The surface this binder covers on bacterial acylphosphatase has two adjoining parts: one face of a helix, and the edge of a β-sheet running beside it. The helix presents side chains to pack against, while the edge strand presents backbone groups that can hydrogen-bond to another strand. The binder is a nanobody of 112 residues.

Target sequence: MVVHLIISGRVQGVGYRQWLRRQAEARGVSGWVRNRLDETVEAVLAGEAAAVEAVAVAAMNGPLGAKVDRIDRRPAEAGAWNEGAQQQGFEIRPTV

Starting nanobody: EVQLVESGGGLVQAGGSLRLSCVASGITIRNSLMAWYRQPPGNERDWVATISKKAIMYADSVKGRFTVSRDNAKNTLYLQMNSLEPEDTATYYCWDYDNKIWGQGTLVTVSS

Backbone model:
């Protein structure tokens, strides 16, 4: 299962990306997370369906200090995240 | 004793609107993690949206057209569906993650 998330709210500058990586790693979910210049956080979650769902639900809460207002979720294309080492871990990517 | 009961489905023309209700009894949904799912004829049940205490997550396919809300006083979850398309034809279910219970479903048919 692979999903793409766009996370809106007070989600940058609050440790959100590092927190989400910990949630993913704890559940064996691979993928990546990054800030966007439009002040959203973008993530791709890949793994077993139950684990991916658990991380996506956790993302709705965020760390202490975050205020998540909305998440837009779509299926992600497998090729967009199957590149090399990203398949086996959860990465924080540069801001775009 | 614990039930979710959906209502508000029906036949509507493309471009139209419907508001679905999911009334909970035997539990309170005030802070519950709840979702809407839909099952198109002959297909698997698809996730539509999830609402938590703090936030709402939508499937991209319904973005900007569907809105989830909750009325704590009426113990009711709503799905406002606007700009309906034939591809939205399905039986719509509410789901309570905490109690692991489905509603019975309400049929929405969108004609062209």
């Amino acid at each position: 299962m692979v999903v793409h998330l766009i996370i809106s709210g007070r989600v940058q500058g609050v440790g959100y990306r590092q927190w989400l990586r910990r949630q993913a790693e704890a559940r064996g979910v691979s993928g990546w997370v990054r800030n966007r210049l439009d002040e959203t956080v973008e993530a791709v979650l890949a793994g077993e369906a139950a684990a991916v769902e658990a991380v996506a639900v956790a993302a709705m809460n965020g760390p202490l200090g975050a205020k998540v207002d909305r998440i837009d979720r779509r299926p992600a294309e497998a090729g967009a995240w199957n590149e090399g080492a990203q398949q086996q871990g959860f990465e924080i990517r540069p801001t775009v | 004793e614990v039930q979710l009961v959906e209502s508000g489905g029906g036949l509507v023309q493309a471009g139209g609107s419907l508001r679905l209700s999911c009334v909970a009894s035997g539990i309170t949904i005030r802070n519950s993690l709840m979702a809407w799912y839909r099952q198109p004829p002959g297909n698997e049940r698809d996730w539509v949206a999830t609402i938590s205490k703090k936030a709402i997550m939508y499937a991209d396919s319904v973005k900007g057209r569907f809105t989830v809300s909750r009325d704590n006083a009426k113990n009711t979850l709503y799905l406002q569906m606007n700009s309906l398309e034939p591809e939205d034809t399905a039986t719509y279910y509410c789901w309570d993650y905490d109690n692991k219970i489905w509603g019975q479903g309400t049929l929405v048919t969108v004609s062209s």

Every structure and binding outcome here is a computed prediction, and none has been measured in the laboratory. Residues are numbered sequentially along each chain, not by an antibody scheme.

In the starting model, the nanobody's second binding loop, CDR2, lies along the sheet edge, with binder I56 and Y58 making backbone hydrogen bonds to the target strand. Binder T50, A55 and M57 gather around target M60 on the helix. L33 of CDR1 touches target V57, and Y97 of CDR3 hydrogen-bonds to target E53. From the nanobody framework, W47, D60 and K63 meet the target stretch from D72 to R74.

Each candidate makes one or more swaps in the binder and is compared with the baseline, the best design up to that point.

The first candidate combines R30→E in CDR1 with D98→N in CDR3. Neither original residue has a lasting contact with the target. The variant shows better predicted binding, and both swaps enter the baseline. The new residues make no steady contact either, so the interface does not explain the gain, and this comparison cannot separate the two swaps.

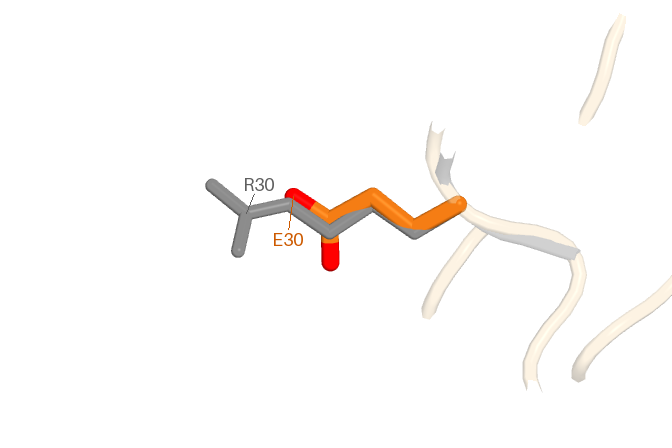
Close-up of R30→E, with the old side chain gray and the new one orange; target residues, blue in close-ups, are too distant to appear here. Here and below, any dashes link polar atoms that lie close in one sampled model; some don't hold up in repeat predictions, and the text doesn't count them.

Next come T50→W and Y58→F, both in CDR2. T50 rests against target M60, while Y58 lies on target R70 and bonds through its backbone to I71 and R73. In this variant, the modelled bond with the target is far weaker than in the baseline, and no reliable binding arrangement emerges. Tryptophan may be too bulky beside the helix, though the loss of the tyrosine hydroxyl could also contribute.

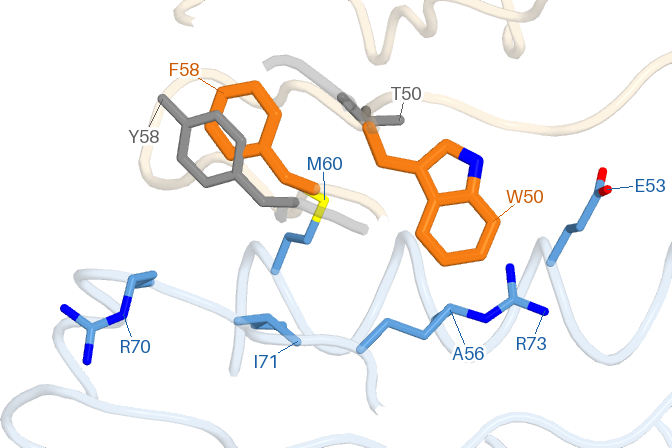
T50→W and Y58→F, with target E53, A56, M60, R70, I71 and R73.

Another candidate pairs T50→I with Y58→W, again replacing the side chains that touch target M60 and R70. The variant is predicted to lose much of its affinity, and its position on the target is uncertain. Isoleucine removes threonine's hydroxyl and adds bulk, while tryptophan enlarges the ring next to the strand. Either could disturb the fit.

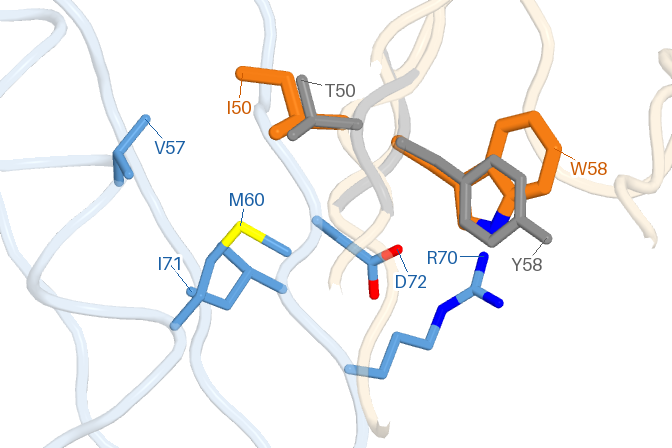
Y58→W and T50→I, with target V57, M60, R70, I71 and D72.

T50→E changes only the threonine that leans on target M60. The variant shows far poorer computed binding, with no dependable placement of the nanobody. Here the loss belongs to position 50 alone. A likely reason is that a longer, charged side chain is costly to bury against a nonpolar patch of helix.

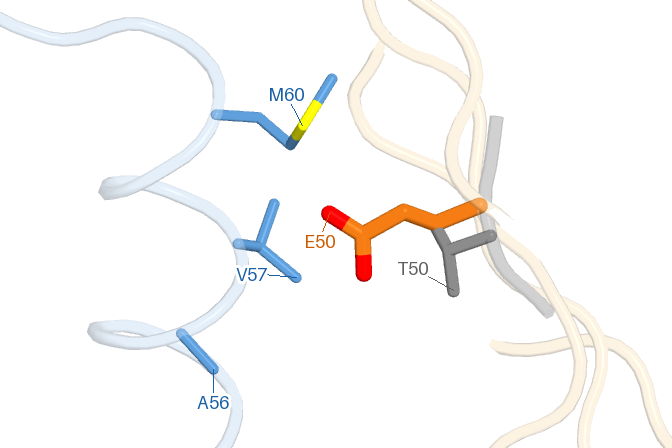
T50→E, with target A56, V57 and M60.

M57→A shortens a CDR2 side chain that reaches target A56 and M60 on the helix as well as I71 and R73 on the strand. In the M57→A variant, the bond with the target is expected to be far weaker, and no convincing complex forms in the model. Methionine probably fills the groove between helix and strand, which alanine is too short to do.

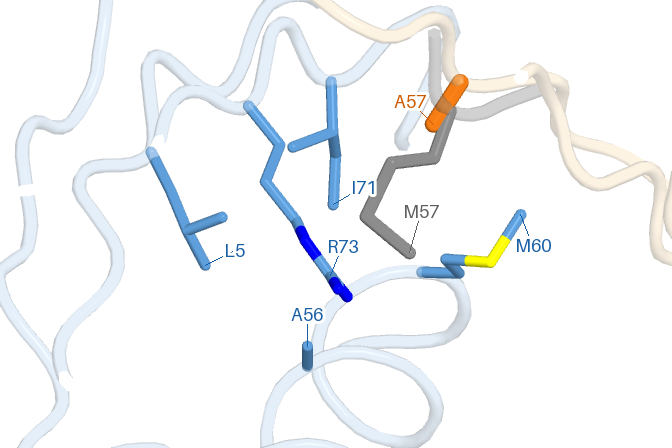
M57→A laid onto the earlier design's pose, with target L5, A56, M60, I71 and R73.

A55→M comes together with Y97→E. In the baseline, A55 sits against target M60, V68 and D69, and Y97 hydrogen-bonds to target E53 while touching V57. The prediction is a large loss of affinity, with no trustworthy new contacts to inspect. Methionine may crowd a site sized for alanine, and glutamate may repel target E53, but their effects cannot be told apart.

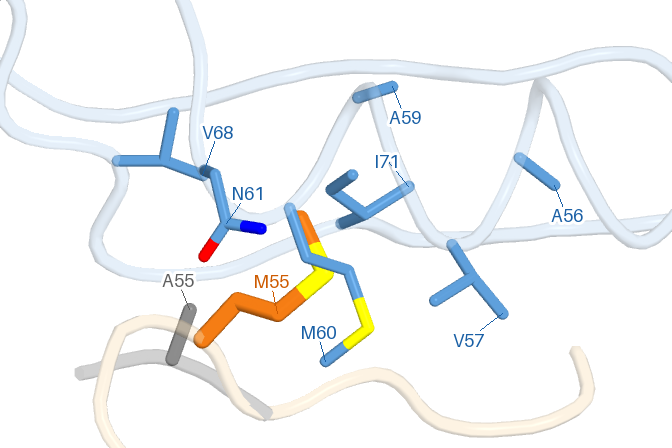
A55→M laid onto the earlier design's pose, with target residues including M60, N61, V68 and I71.

S52→E and Y58→D put two acidic residues into CDR2. S52 only grazes target M60, and Y58 lies against target R70 within the paired strand. The variant shows much poorer predicted binding and has no well-defined position on the target. Added negative charge may sit badly near target D69 and D72 or against the methionine, although neither swap can be singled out.

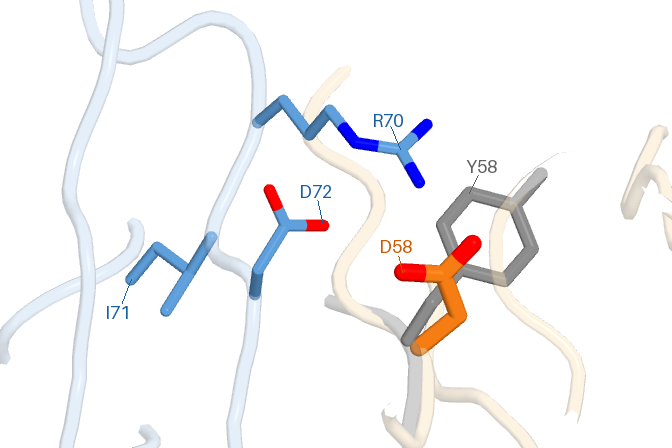
Y58→D laid onto the earlier design's pose, with target R70, I71 and D72.

L33→A trims the CDR1 leucine that touches target V57. In this variant, the computed bond with the target is far weaker than in the baseline, and the binding geometry becomes uncertain. Leucine against valine shields nonpolar surface from water, and alanine probably cannot reach far enough to do the same.

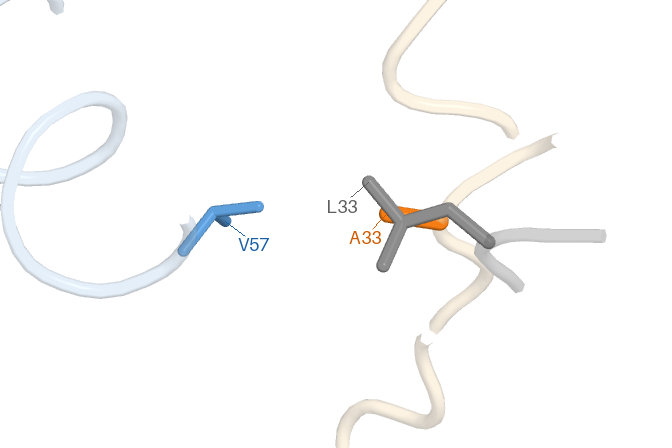
L33→A, with target V57.

S52→N replaces the serine that brushes target M60. The variant is predicted to gain affinity, and it becomes the baseline. N52 settles against target M60 and hydrogen-bonds to target N61. Asparagine is a little longer than serine, and its uncharged amide can both donate and accept hydrogen bonds, so the gain plausibly comes from reaching a polar partner on the helix.

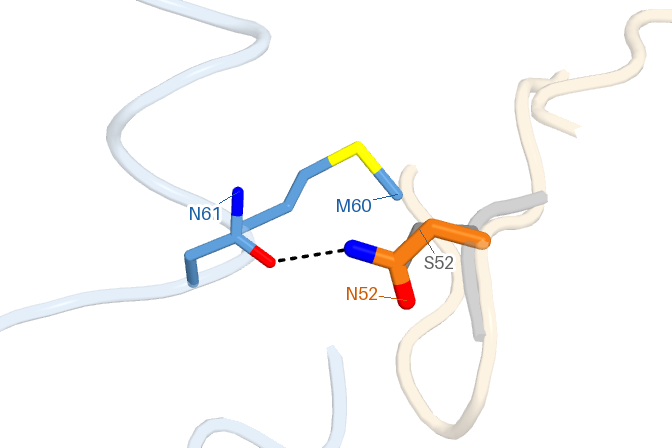
S52→N, with target M60 and N61.

Y58→I removes the ring that lies on target R70, at a position whose backbone pairs with target I71 and R73. The variant shows better modelled binding, and the swap is carried forward. I58 keeps the backbone bonds but gives up the contact with R70. Elsewhere, binder Y97 rests on target V57, a contact that comes and goes between models, and binder D60 sits close to the like-charged target D72. These shifts do not clearly explain the gain. One possibility is that β-branched isoleucine favors the extended backbone needed for strand pairing.

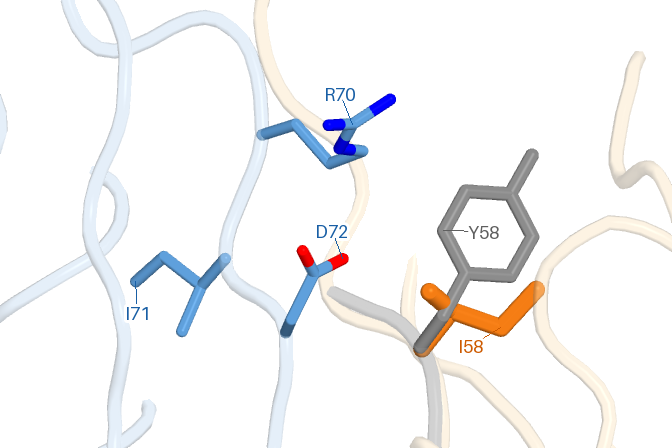
Y58→I, with target R70, I71 and D72.

N52→F and K54→L make CDR2 more hydrophobic. N52 hydrogen-bonds to target N61, while K54 only skims target V68 and D69. In this variant, the predicted bond with the target is far weaker, and the nanobody cannot be placed with confidence. Phenylalanine cannot make the amide's hydrogen bond and may be too large, though losing the lysine could matter too.

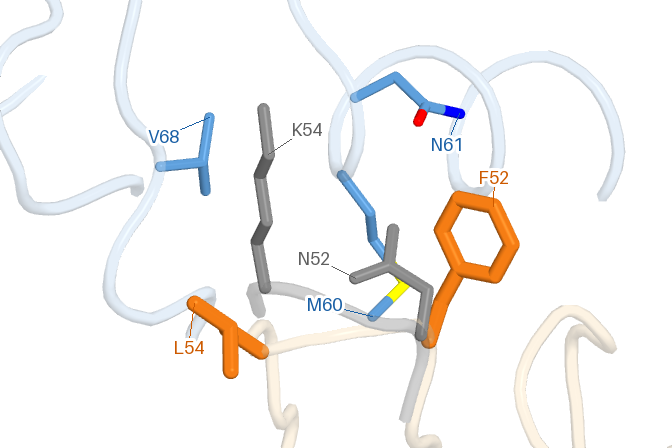
N52→F and K54→L, with target M60, N61 and V68.

M34→L alters a CDR1 residue with no persistent target contact. The variant is expected to keep about the affinity of the baseline, which retains M34. Leucine does not engage the target either. This position usually points into a nanobody's core, where a similar hydrophobic residue can probably serve as well.

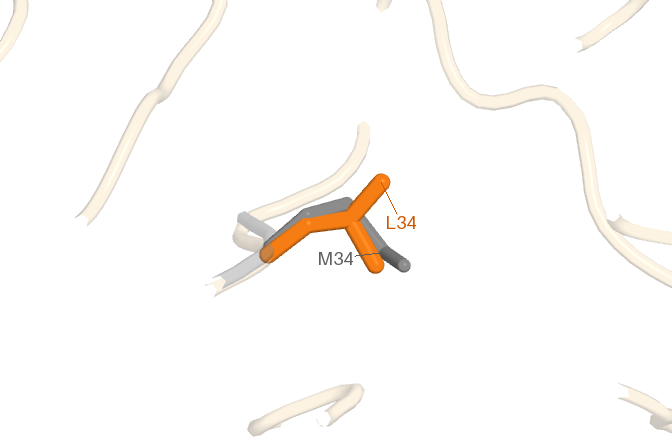
M34→L, with no target residue near enough to draw.

I56→H changes a CDR2 residue whose backbone hydrogen-bonds to target D69 and I71. The variant shows poorer predicted binding and is set aside. H56 keeps those bonds and touches target R70, while binder I58 and Y97 add packing against target D72 and E53, respectively. Binder A55, however, loses contact with target M60. The loop may have shifted away from the helix, at a cost the added contacts do not repay.

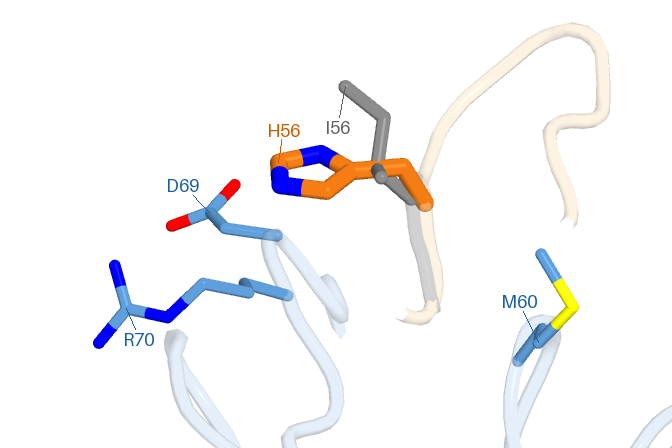
I56→H, with target M60, D69 and R70.

T50→I is now combined with Y97→E. T50 contacts target M60, and Y97 contacts target E53 and V57. The variant is computed to lose a great deal of affinity, leaving no clear bound arrangement. Each swap has appeared in another pair with a large predicted loss, but neither has been tried alone. Crowding at position 50 and repulsion at position 97 both remain plausible.

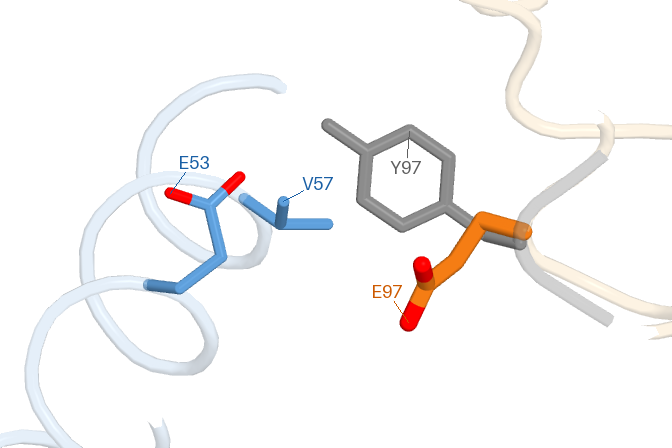
Y97→E laid onto the earlier design's pose, with target E53 and V57.

I58→M puts a flexible, unbranched side chain where isoleucine pairs through its backbone with target I71 and R73. The variant shows essentially unchanged binding in the model, so I58 stays. M58 makes the same backbone bonds. Since methionine does about as well, β-branching cannot be the whole explanation for isoleucine's advantage over tyrosine. A medium-sized nonpolar side chain may simply suit this position.

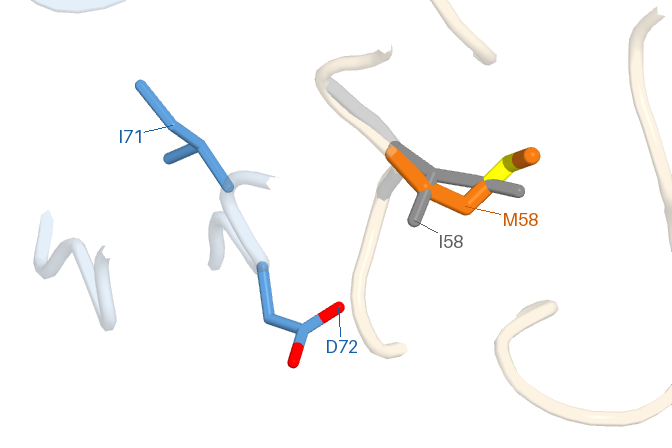
I58→M, with target I71 and D72.

I56→A cuts back the side chain of the residue paired with target D69 and I71. In the I56→A variant, the bond with the target is predicted to be weaker than in the baseline. The backbone bonds survive and binder I58 picks up target D72, but binder A55 loses target M60 and binder Y97 loses target V57. Histidine and alanine both cost the A55 contact, which suggests that isoleucine helps hold its neighbor against the helix.

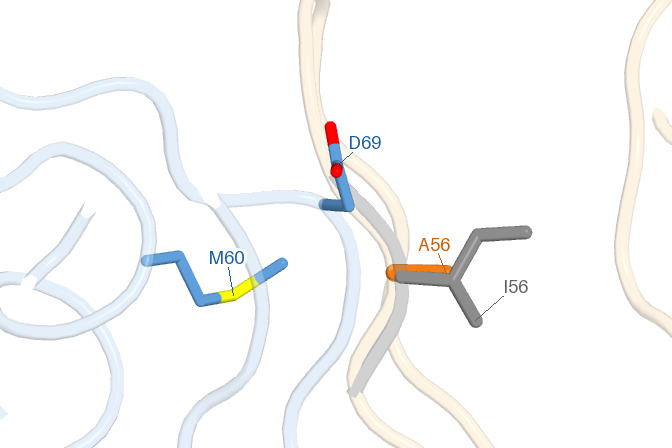
I56→A, with target M60 and D69.

M57→Y places an aromatic ring where methionine lies among target A56, M60, I71 and R73. The variant is expected to lose much of its affinity, and no credible complex is found. The rigid, wider tyrosine probably does not fit the groove. Taken with the alanine result, this points to a site that is selective for both size and shape.

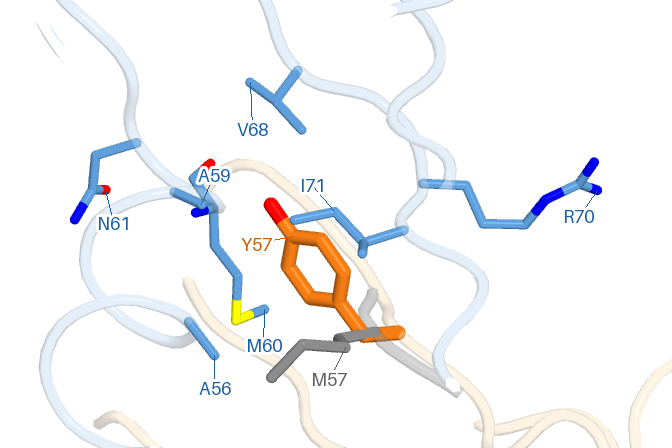
M57→Y laid onto the earlier design's pose, with target residues including A56, M60, V68 and I71.

N98→D restores the starting residue at a CDR3 position where asparagine has no steady partner on the target. The variant shows about the same predicted binding, and the baseline keeps N98. Aspartate finds no partner either. This hints that R30→E supplies the first candidate's gain, although the surrounding design has since changed and no contact accounts for the effect.

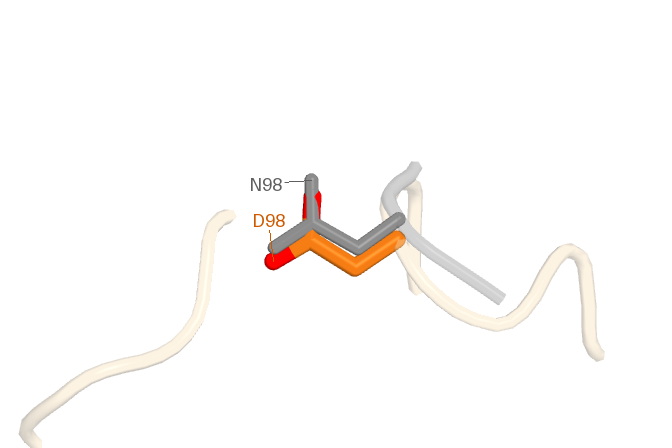
N98→D, with no target residue near enough to draw.

The best design overall is the baseline carrying R30→E, S52→N, Y58→I and D98→N. Its predicted binding is far better than that of the starting nanobody, and its interface is modelled with confidence.

Final nanobody: EVQLVESGGGLVQAGGSLRLSCVASGITIENSLMAWYRQPPGNERDWVATINKKAIMIADSVKGRFTVSRDNAKNTLYLQMNSLEPEDTATYYCWDYNNKIWGQGTLVTVSS

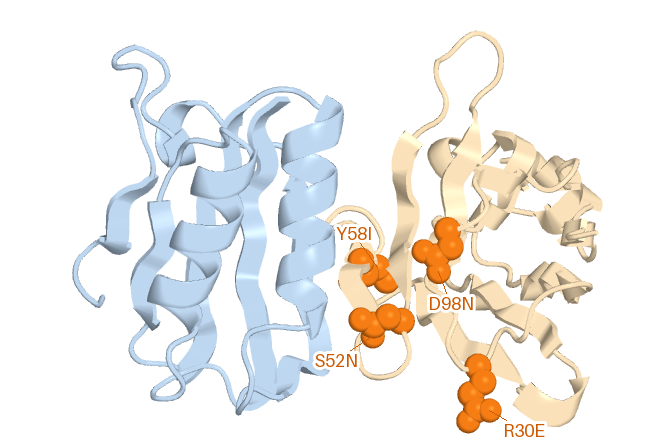
The whole final complex, with the target pale blue, the binder pale orange and the side chains that differ from the start as orange spheres.

The predictions favor a binder that pairs with this target's edge strand while fitting closely against the helix. Binder positions 56, 58 and 60 supply the backbone hydrogen bonds to target D69, I71 and R73. Side chains still matter there: isoleucine does better than histidine or alanine at 56, and isoleucine or methionine is preferred to tyrosine at 58. On the helix side, the models favor a flexible methionine at 57 to fill the groove, leucine at 33 to cover target V57, a small neutral threonine at 50 beside target M60, and asparagine at 52 to hydrogen-bond with target N61. The small A55 and the aromatic, hydrogen-bonding Y97 also look worth keeping, though the evidence for them comes from paired swaps.

The predictions argue against shrinking binder L33, I56 or M57 to alanine, placing tyrosine at 57, or placing glutamate at 50. With less certainty, because the swaps come in pairs, they also disfavor larger hydrophobic residues at 50, 52 and 55 and acidic residues at 52, 58 and 97. Around target M60, the favored side chains are uncharged and closely matched to the space available.